Mutating a nanobody against 60S ribosomal protein L9

The target is the eukaryotic 60S ribosomal protein L9.

Target sequence: MIVGVTKGFEYKMRFVYAHFPINVTMANKGTRVEIRNFLGEKIVRVVECDPGVTVTRTVEVKDEIVLVGNDINCVSRTAALIQQICAVKRKDIRKFLDGIYVSAKGNVVKS

Starting nanobody, numbered sequentially along the chain: EVQLVESGGGLVQAGGSLRLSCVASGIIESDTALAWYRQPPGNERDWVATIIRSLPMYADSVKGRFTVSRDNAKNTLYLQMNSLEPEDTATYYCWDNRRNIWGQGTLVTVSS

Backbone model:
Amino acid sequence: MIVGVTKGFEYKMRFVYAHFPINVTMANKGTRVEIRNFLGEKIVRVVECDPGVTVTRTVEVKDEIVLVGNDINCVSRTAALIQQICAVKRKDIRKFLDGIYVSAKGNVVKS
Amino acid sequence: EVQLVESGGGLVQAGGSLRLSCVASGIIESDTALAWYRQPPGNERDWVATIIRSLPMYADSVKGRFTVSRDNAKNTLYLQMNSLEPEDTATYYCWDNRRNIWGQGTLVTVSS
């Protein structure tokens, strides 16, 4: 593990939706993620990041968030929870593709 | 205000089993992630398991030995710990992710 001492880990996640744009906001300096309008629903889906993980919106890329932290397990677990909180509740489905999915993994320093 | 109370900790020999409970004072939505963390003496708090709806996730160190489950009717999160090892010794905490609240912890000591 060459990276974990001085470098951070970075997961990029993209919003996928057909009809209802997914609204993602961050609170508490990027440690609390709030997801609204998923499939047009009024409930707010909430994910608190694992310790040391922060989430920001990408400036250059629409519908993208970036998770950063010093422990890859914490970053990947936070990403998994964001993805799973958007799971469709219905038991029998035409698979809705709507969700927030990991699109890239990397390191913060000079990737 | 929801409060979380862990119980079921104690002293157990290596190879033994314990079942931890975490009772919430209020209703916890099925979409709320509930988790177990543990803090070994003198160390940082480590993730053990998370459950959201019916989907469990586990740390590699406990896979196959620990089972997380929830009983929504009782507002209770469980951790069944089998094949316990001395390295499992820690204070175990439950966490309500949506509300960002923790229980007070329950001590598990695994002797050789």

All structures and effects on binding described here come from modeling and have not been tested by experiment.

The first mutant is N97H, in the nanobody's CDR3. Asn97 rests against the target's Glu48, a strand residue, and hydrogen-bonds to its backbone. Predicted affinity for the N97H variant goes down sharply, so the starting design remains the parent sequence. The model cannot place the mutant on the target with confidence. A backbone hydrogen bond demands precise geometry, which the bulkier histidine ring may disturb.

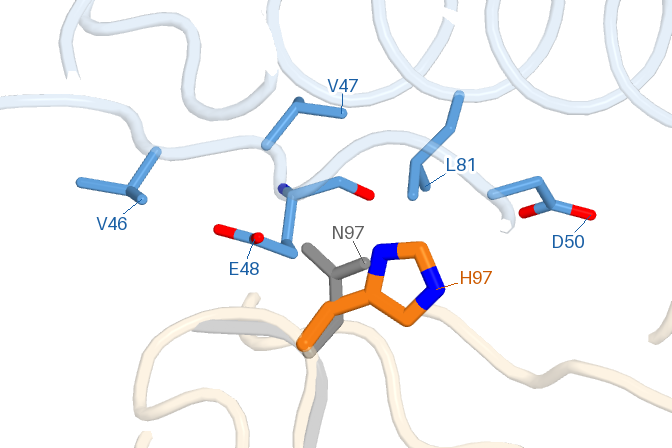
N97H laid onto the parent's pose near target Val47 and Glu48, with the old side chain in gray, the new one in orange and target residues in blue. These views use one predicted model apiece and draw its polar contacts as dashes; the text follows the consensus of the predictions, so the two can differ.

S54T adds a methyl group to Ser54 in CDR2, which has no steady contact with the target. With this mutation, predicted binding suffers badly, and the serine stays. No reliable bound structure emerges, and the contacts do not explain why. One possibility is that a side chain branched close to the backbone alters the shape of the loop.

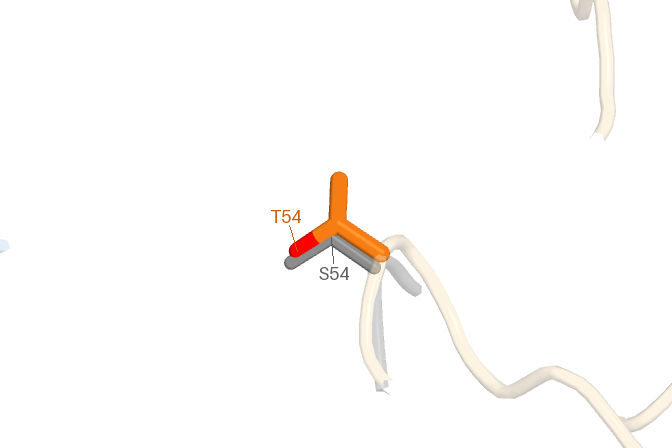
S54T laid onto the parent's pose, with no target residue close enough to be drawn.

R53V changes the neighboring CDR2 residue. Arg53 hydrogen-bonds to the backbone of the target's Gln84, Ile85 and Ala87, while sitting close to the like charge of the target's Arg45. Applied to this nanobody, R53V yields a much looser predicted binder and is dropped. Its position on the target is uncertain. Valine removes the charge repulsion, but it is short and nonpolar, and probably gives up the hydrogen bonding as well.

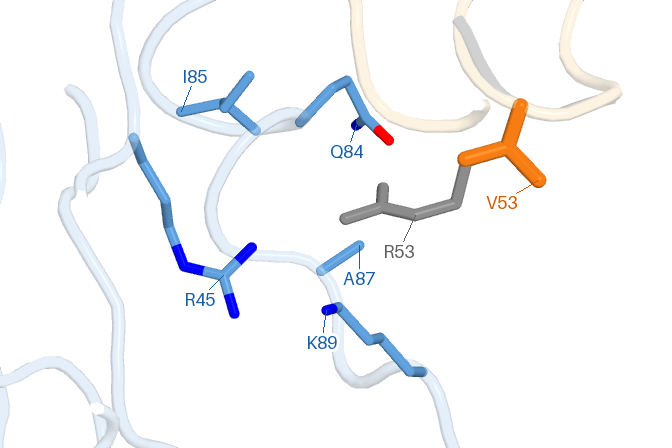
R53V laid onto the parent's pose near target Arg45, Gln84, Ile85 and Ala87.

A33Y puts an aromatic ring in CDR1, where Ala33 lies against Leu81 on the target's helix. The modeled interface after A33Y is plausibly far less stable, and the parent sequence is unchanged. The mutant has no dependable binding mode. Where a residue as small as alanine already reaches the target, there may be too little room for tyrosine.

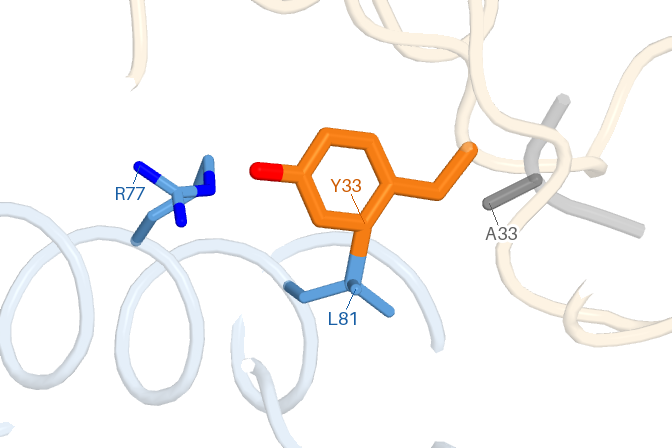
A33Y with target Arg77 and Leu81.

R98I returns to CDR3. Arg98 hydrogen-bonds through its own backbone to the target's Arg32, bonds to the backbone of the target's Val44, and lies along Val46 of that chain. Predicted affinity for the R98I variant falls steeply, so the arginine is kept. The model settles on no clear complex. Isoleucine could in principle cover a valine, but it lacks the reach and polar tip that probably let arginine combine packing with hydrogen bonding.

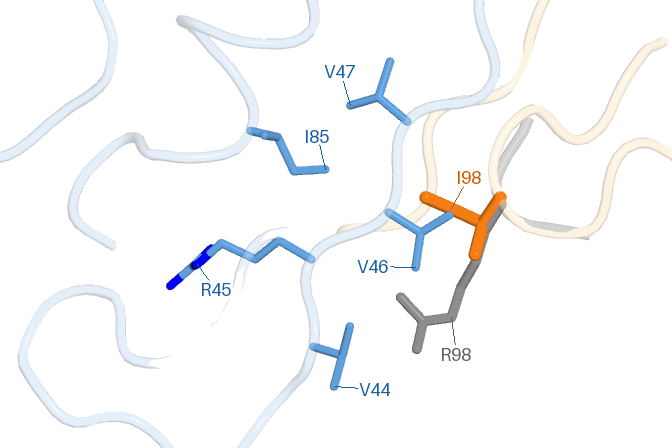
R98I laid onto the parent's pose near target Val44, Arg45 and Val46.

I52V shortens a CDR2 side chain by one carbon. Ile52 nestles against Leu81 and Ile85 on the target's helix. Here predicted binding improves greatly, and the I52V mutant becomes the parent sequence. Val52 keeps the contact with the target's Ile85 but no longer packs against Leu81, so added contact at this position does not explain the gain. Perhaps isoleucine is slightly too large, and valine lets the surrounding loop sit more comfortably.

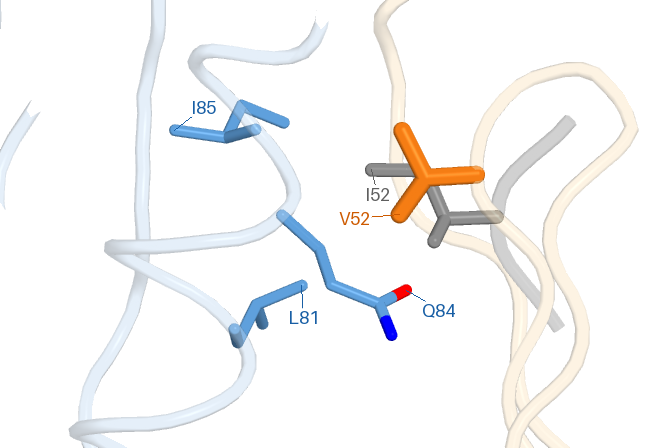
I52V with target Leu81, Gln84 and Ile85.

L55F enlarges Leu55 in CDR2, which in the new parent only grazes the target's Gln84 and Ala87. The mutation yields a looser predicted binder and is not carried forward. Phe55 does pack against both target residues, so fuller contact is no guarantee of a better design. The cost is not apparent from the contacts, though a large, wholly nonpolar ring may be a poor partner for glutamine.

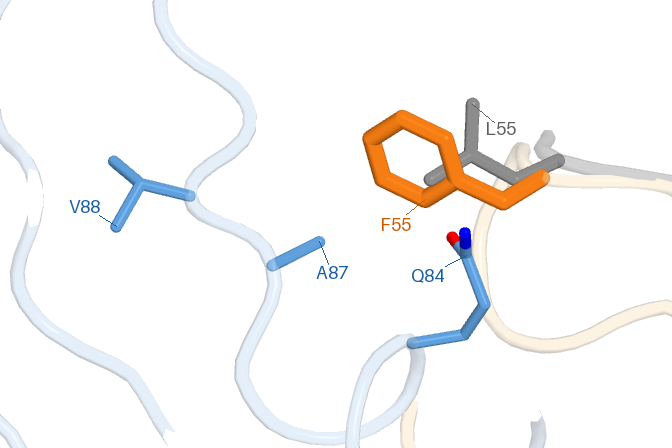
L55F with target Gln84, Ala87 and Val88.

N97Q keeps the amide of the nanobody's Asn97 and extends it by one carbon. In this parent, the asparagine touches the target's Val47 and Glu48 and hydrogen-bonds to the Glu48 backbone. The interface after N97Q is expected to be much less stable, and Asn97 is retained. No trustworthy placement is found. Since the functional group is the same, the result suggests that length matters here as well as polarity.

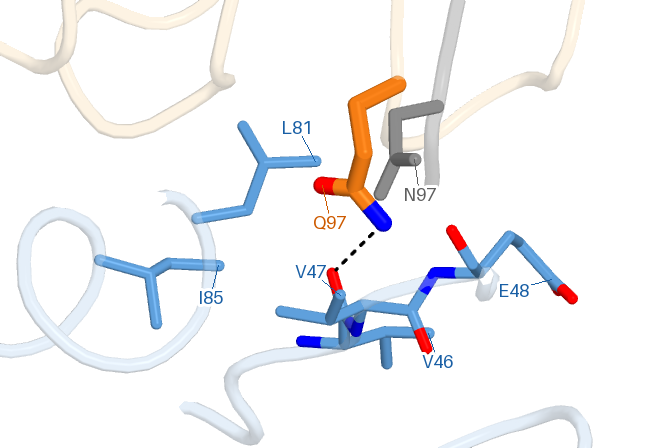
N97Q with target Val46, Val47 and Glu48.

V52Y replaces the nanobody's Val52, which rests on the target's Ile85, with a large aromatic residue. Predicted affinity for the V52Y variant drops a long way, and the valine stays. The model offers no firm arrangement of the two proteins. If even isoleucine is a little large for this spot, tyrosine is likely to crowd the target's helix.

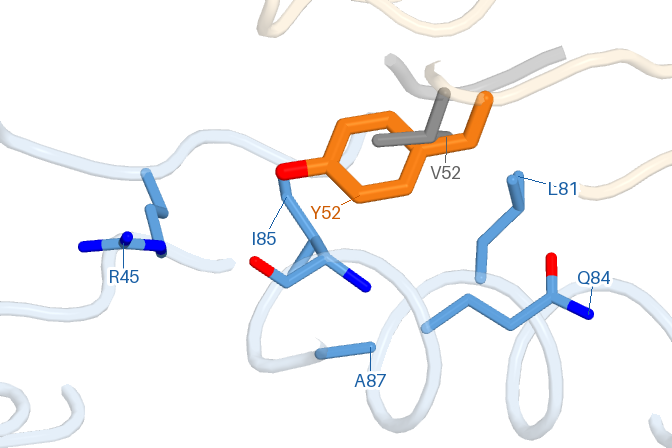
V52Y with target Leu81, Gln84 and Ile85.

V52M swaps the same valine, and its contact with the target's Ile85, for a flexible, unbranched hydrophobic chain. Predicted binding suffers heavily, leaving the parent sequence as it is. Again the bound position is unresolved. Hydrophobic character alone seems insufficient, and the site probably favors a compact, branched shape.

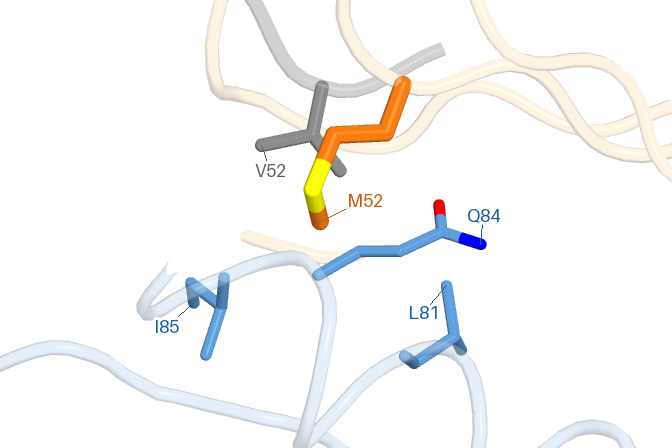
V52M with target Leu81, Gln84 and Ile85.

R53Y revisits the nanobody's Arg53, which now hydrogen-bonds to the backbone of the target's Ile85 and Ala87 and still lies near the target's positively charged Arg45. Applied to this parent, R53Y yields a tighter predicted binder, and the new parent sequence is I52V/R53Y. Tyr53 hydrogen-bonds to Arg45 and to the Ile85 backbone, and packs against Ile85, Ala87 and Lys89 of the target. Next door, the nanobody's Val52 shifts from Ile85 to Leu81. Tyrosine likely helps because it removes the repulsion while keeping reach and a polar tip, turning an unfavorable neighbor into a partner.

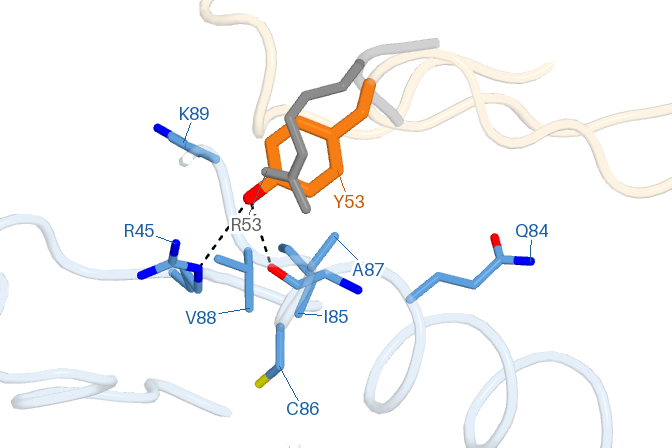
R53Y with target Arg45, Ile85, Ala87 and Lys89.

V52R introduces a long, charged side chain at the nanobody's Val52, which now contacts the target's Leu81 and Gln84. The modeled interface after V52R is plausibly far weaker, and the mutation is discarded. The mutant cannot be docked with any certainty. Arginine probably shares the size problem of tyrosine and methionine, and it also brings a charge to a largely hydrophobic patch.

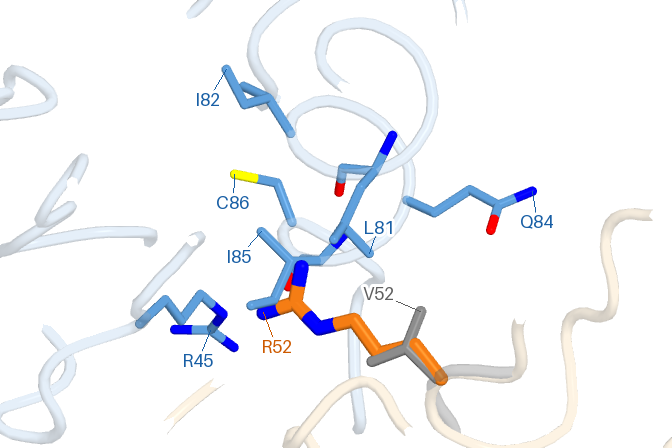
V52R laid onto the parent's pose near target Arg45, Leu81, Gln84 and Ile85.

L55H places a polar ring at the nanobody's Leu55, which in this parent packs against the target's Gln84. Predicted affinity for the L55H variant stays about the same, so the parent keeps leucine. His55 only brushes the target's Gln84 and Ala87. Together with the phenylalanine result, this suggests that close packing at position 55 contributes little.

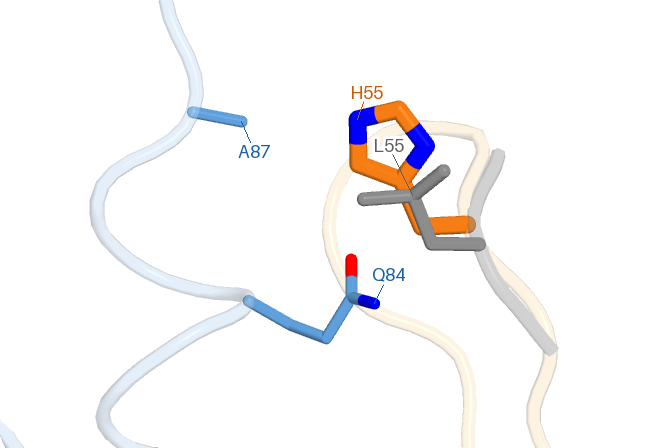
L55H with target Gln84 and Ala87.

M57L alters Met57 in CDR2, which lies across Ala80, Leu81 and Gln84 of the target's helix. Predicted binding is much worse with this mutation, and the methionine remains. The model yields no convincing complex. Leucine is similarly hydrophobic, but it is shorter and branched, and may be unable to follow the helix surface as methionine does.

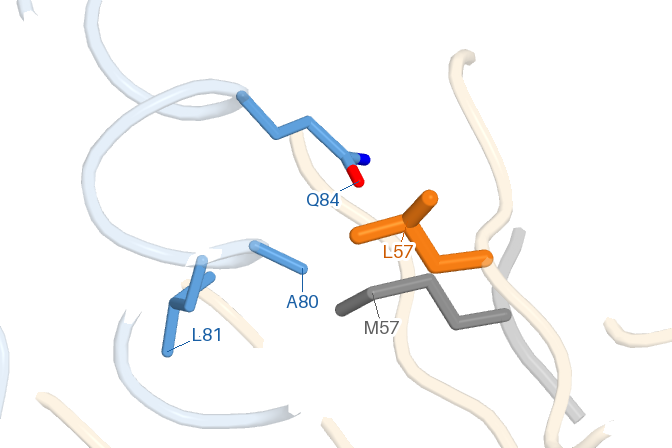
M57L with target Ala80, Leu81 and Gln84.

A33I gives a larger aliphatic side chain to the nanobody's Ala33, still in contact with the target's Leu81. It yields a binder predicted to be roughly equivalent to the parent and is not adopted. Ile33 touches both Leu81 and Ile85 of the target, but its neighbors adjust. The nanobody's Val52 moves from Leu81 to Ile85, its Tyr53 loses the target's Lys89, and its Leu55 loses the target's Gln84. The local gain appears to be offset by these losses, which shows why a mutation should be judged across the whole interface.

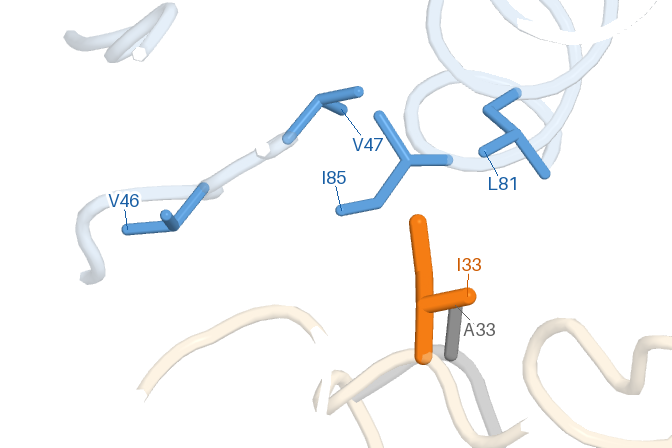
A33I with target Val46, Val47, Leu81 and Ile85.

P56T replaces Pro56 in CDR2, a residue in only glancing contact with the target's Gln84. The interface after P56T is predicted to be far less stable, so the proline is kept. No well-defined bound state is found, and so slight a contact hardly accounts for that. Proline restricts the backbone, and it may hold the loop in the shape that presents the nanobody's Tyr53 and Met57.

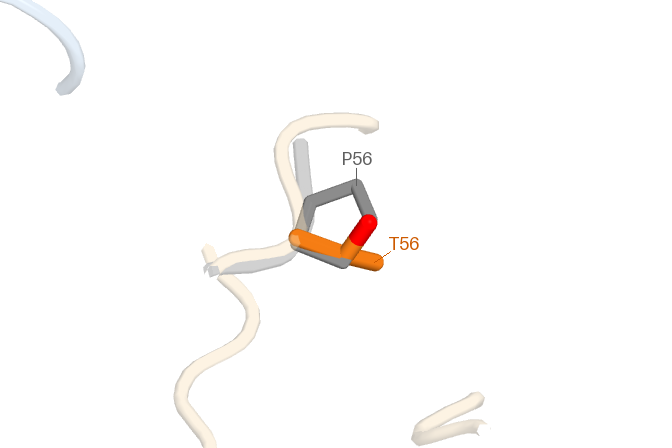
P56T laid onto the parent's pose, with no target residue near enough to be drawn.

N97I puts a nonpolar side chain in place of the nanobody's Asn97, which still touches the target's Glu48 and bonds to its backbone. Predicted affinity for the N97I variant goes down markedly, and the parent sequence stands. The model is unsure where this mutant sits. An isoleucine side chain cannot hydrogen-bond, and with the histidine and glutamine results, this points to a need for both the polarity and the short length of asparagine.

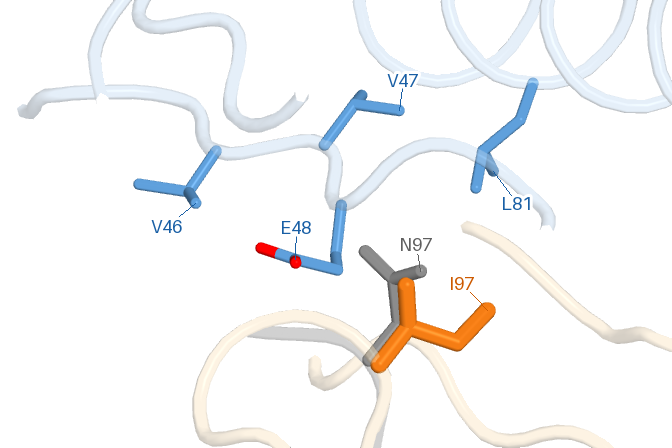
N97I with target Val46, Val47 and Glu48.

N100F changes Asn100 in CDR3, which rests against the target's Glu48 and also hydrogen-bonded to it in the starting design. Predicted binding suffers severely, and the mutation is left out. There is no reliable structure of the complex to inspect. A bulky hydrophobic ring is probably a poor neighbor for a carboxylate that favors water or polar partners.

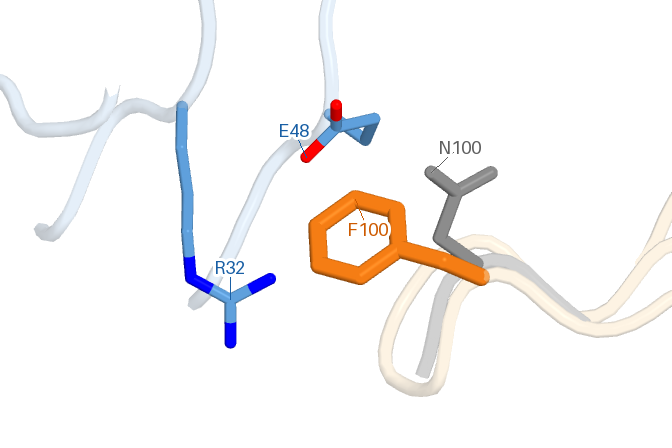
N100F laid onto the parent's pose near target Arg32 and Glu48.

Y53F removes only the hydroxyl of the nanobody's Tyr53, which hydrogen-bonds to the target's Arg45 and Ile85 backbone and packs against its Ile85, Ala87 and Lys89. This yields a far looser predicted binder, so the tyrosine stays. The mutant finds no secure position on the target. Because the ring is unchanged, the hydroxyl is the likely key, in keeping with the poor result for nonpolar valine at this position.

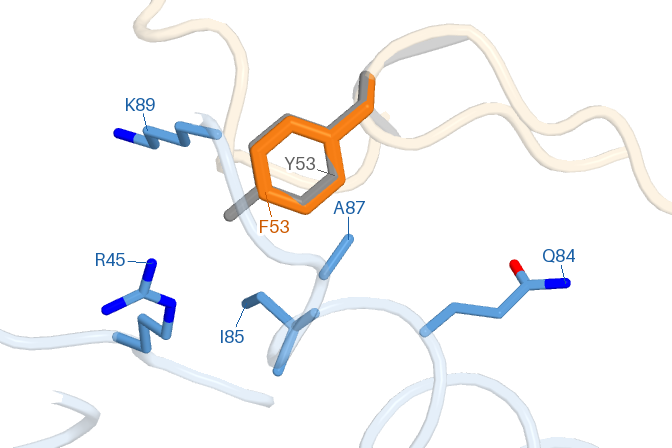
Y53F laid onto the parent's pose near target Arg45, Ile85, Ala87 and Lys89.

The best design overall is I52V/R53Y. It is predicted to bind far better than the starting nanobody, and its interface is modeled with confidence.

Final sequence: EVQLVESGGGLVQAGGSLRLSCVASGIIESDTALAWYRQPPGNERDWVATIVYSLPMYADSVKGRFTVSRDNAKNTLYLQMNSLEPEDTATYYCWDNRRNIWGQGTLVTVSS

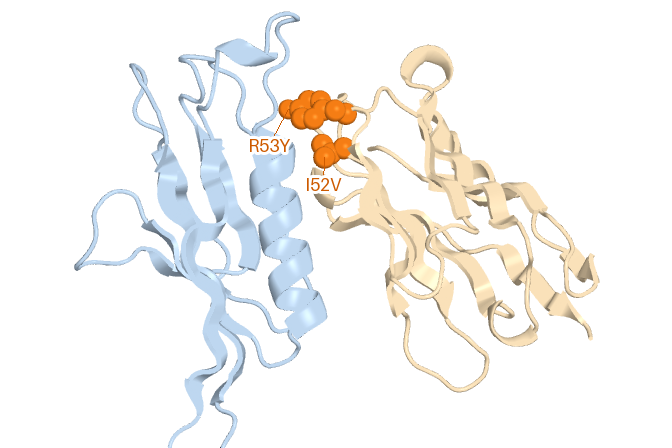
The whole final complex, with the target in pale blue, the nanobody in pale orange and the side chains changed by I52V/R53Y as orange spheres.

Against this target, the predictions favor well-fitted, mostly hydrophobic side chains along the helix running from Arg77 to Ile85. On the nanobody, that means a compact valine at 52, a flexible methionine at 57, and alanine or isoleucine at 33, with the framework's Trp47 resting on the target's Arg77. At nanobody position 53 they favor tyrosine, whose uncharged, polar-tipped ring suits the site between the target's Arg45 and Lys89. Along the target's Val44 to Glu48 stretch, they favor keeping the polar CDR3 residues Asn97, Arg98 and Asn100, beside Trp95, whose contact with Glu48 goes untested.

The predictions argue against larger side chains at nanobody position 52, tyrosine at 33, leucine at 57, phenylalanine at 55, and nonpolar replacements at 53, 97, 98 or 100. Even polar substitutes for Asn97 fare poorly when they are larger. They also favor leaving the nanobody's Ser54 and Pro56 alone, since these residues seem to matter despite having little or no contact with the target.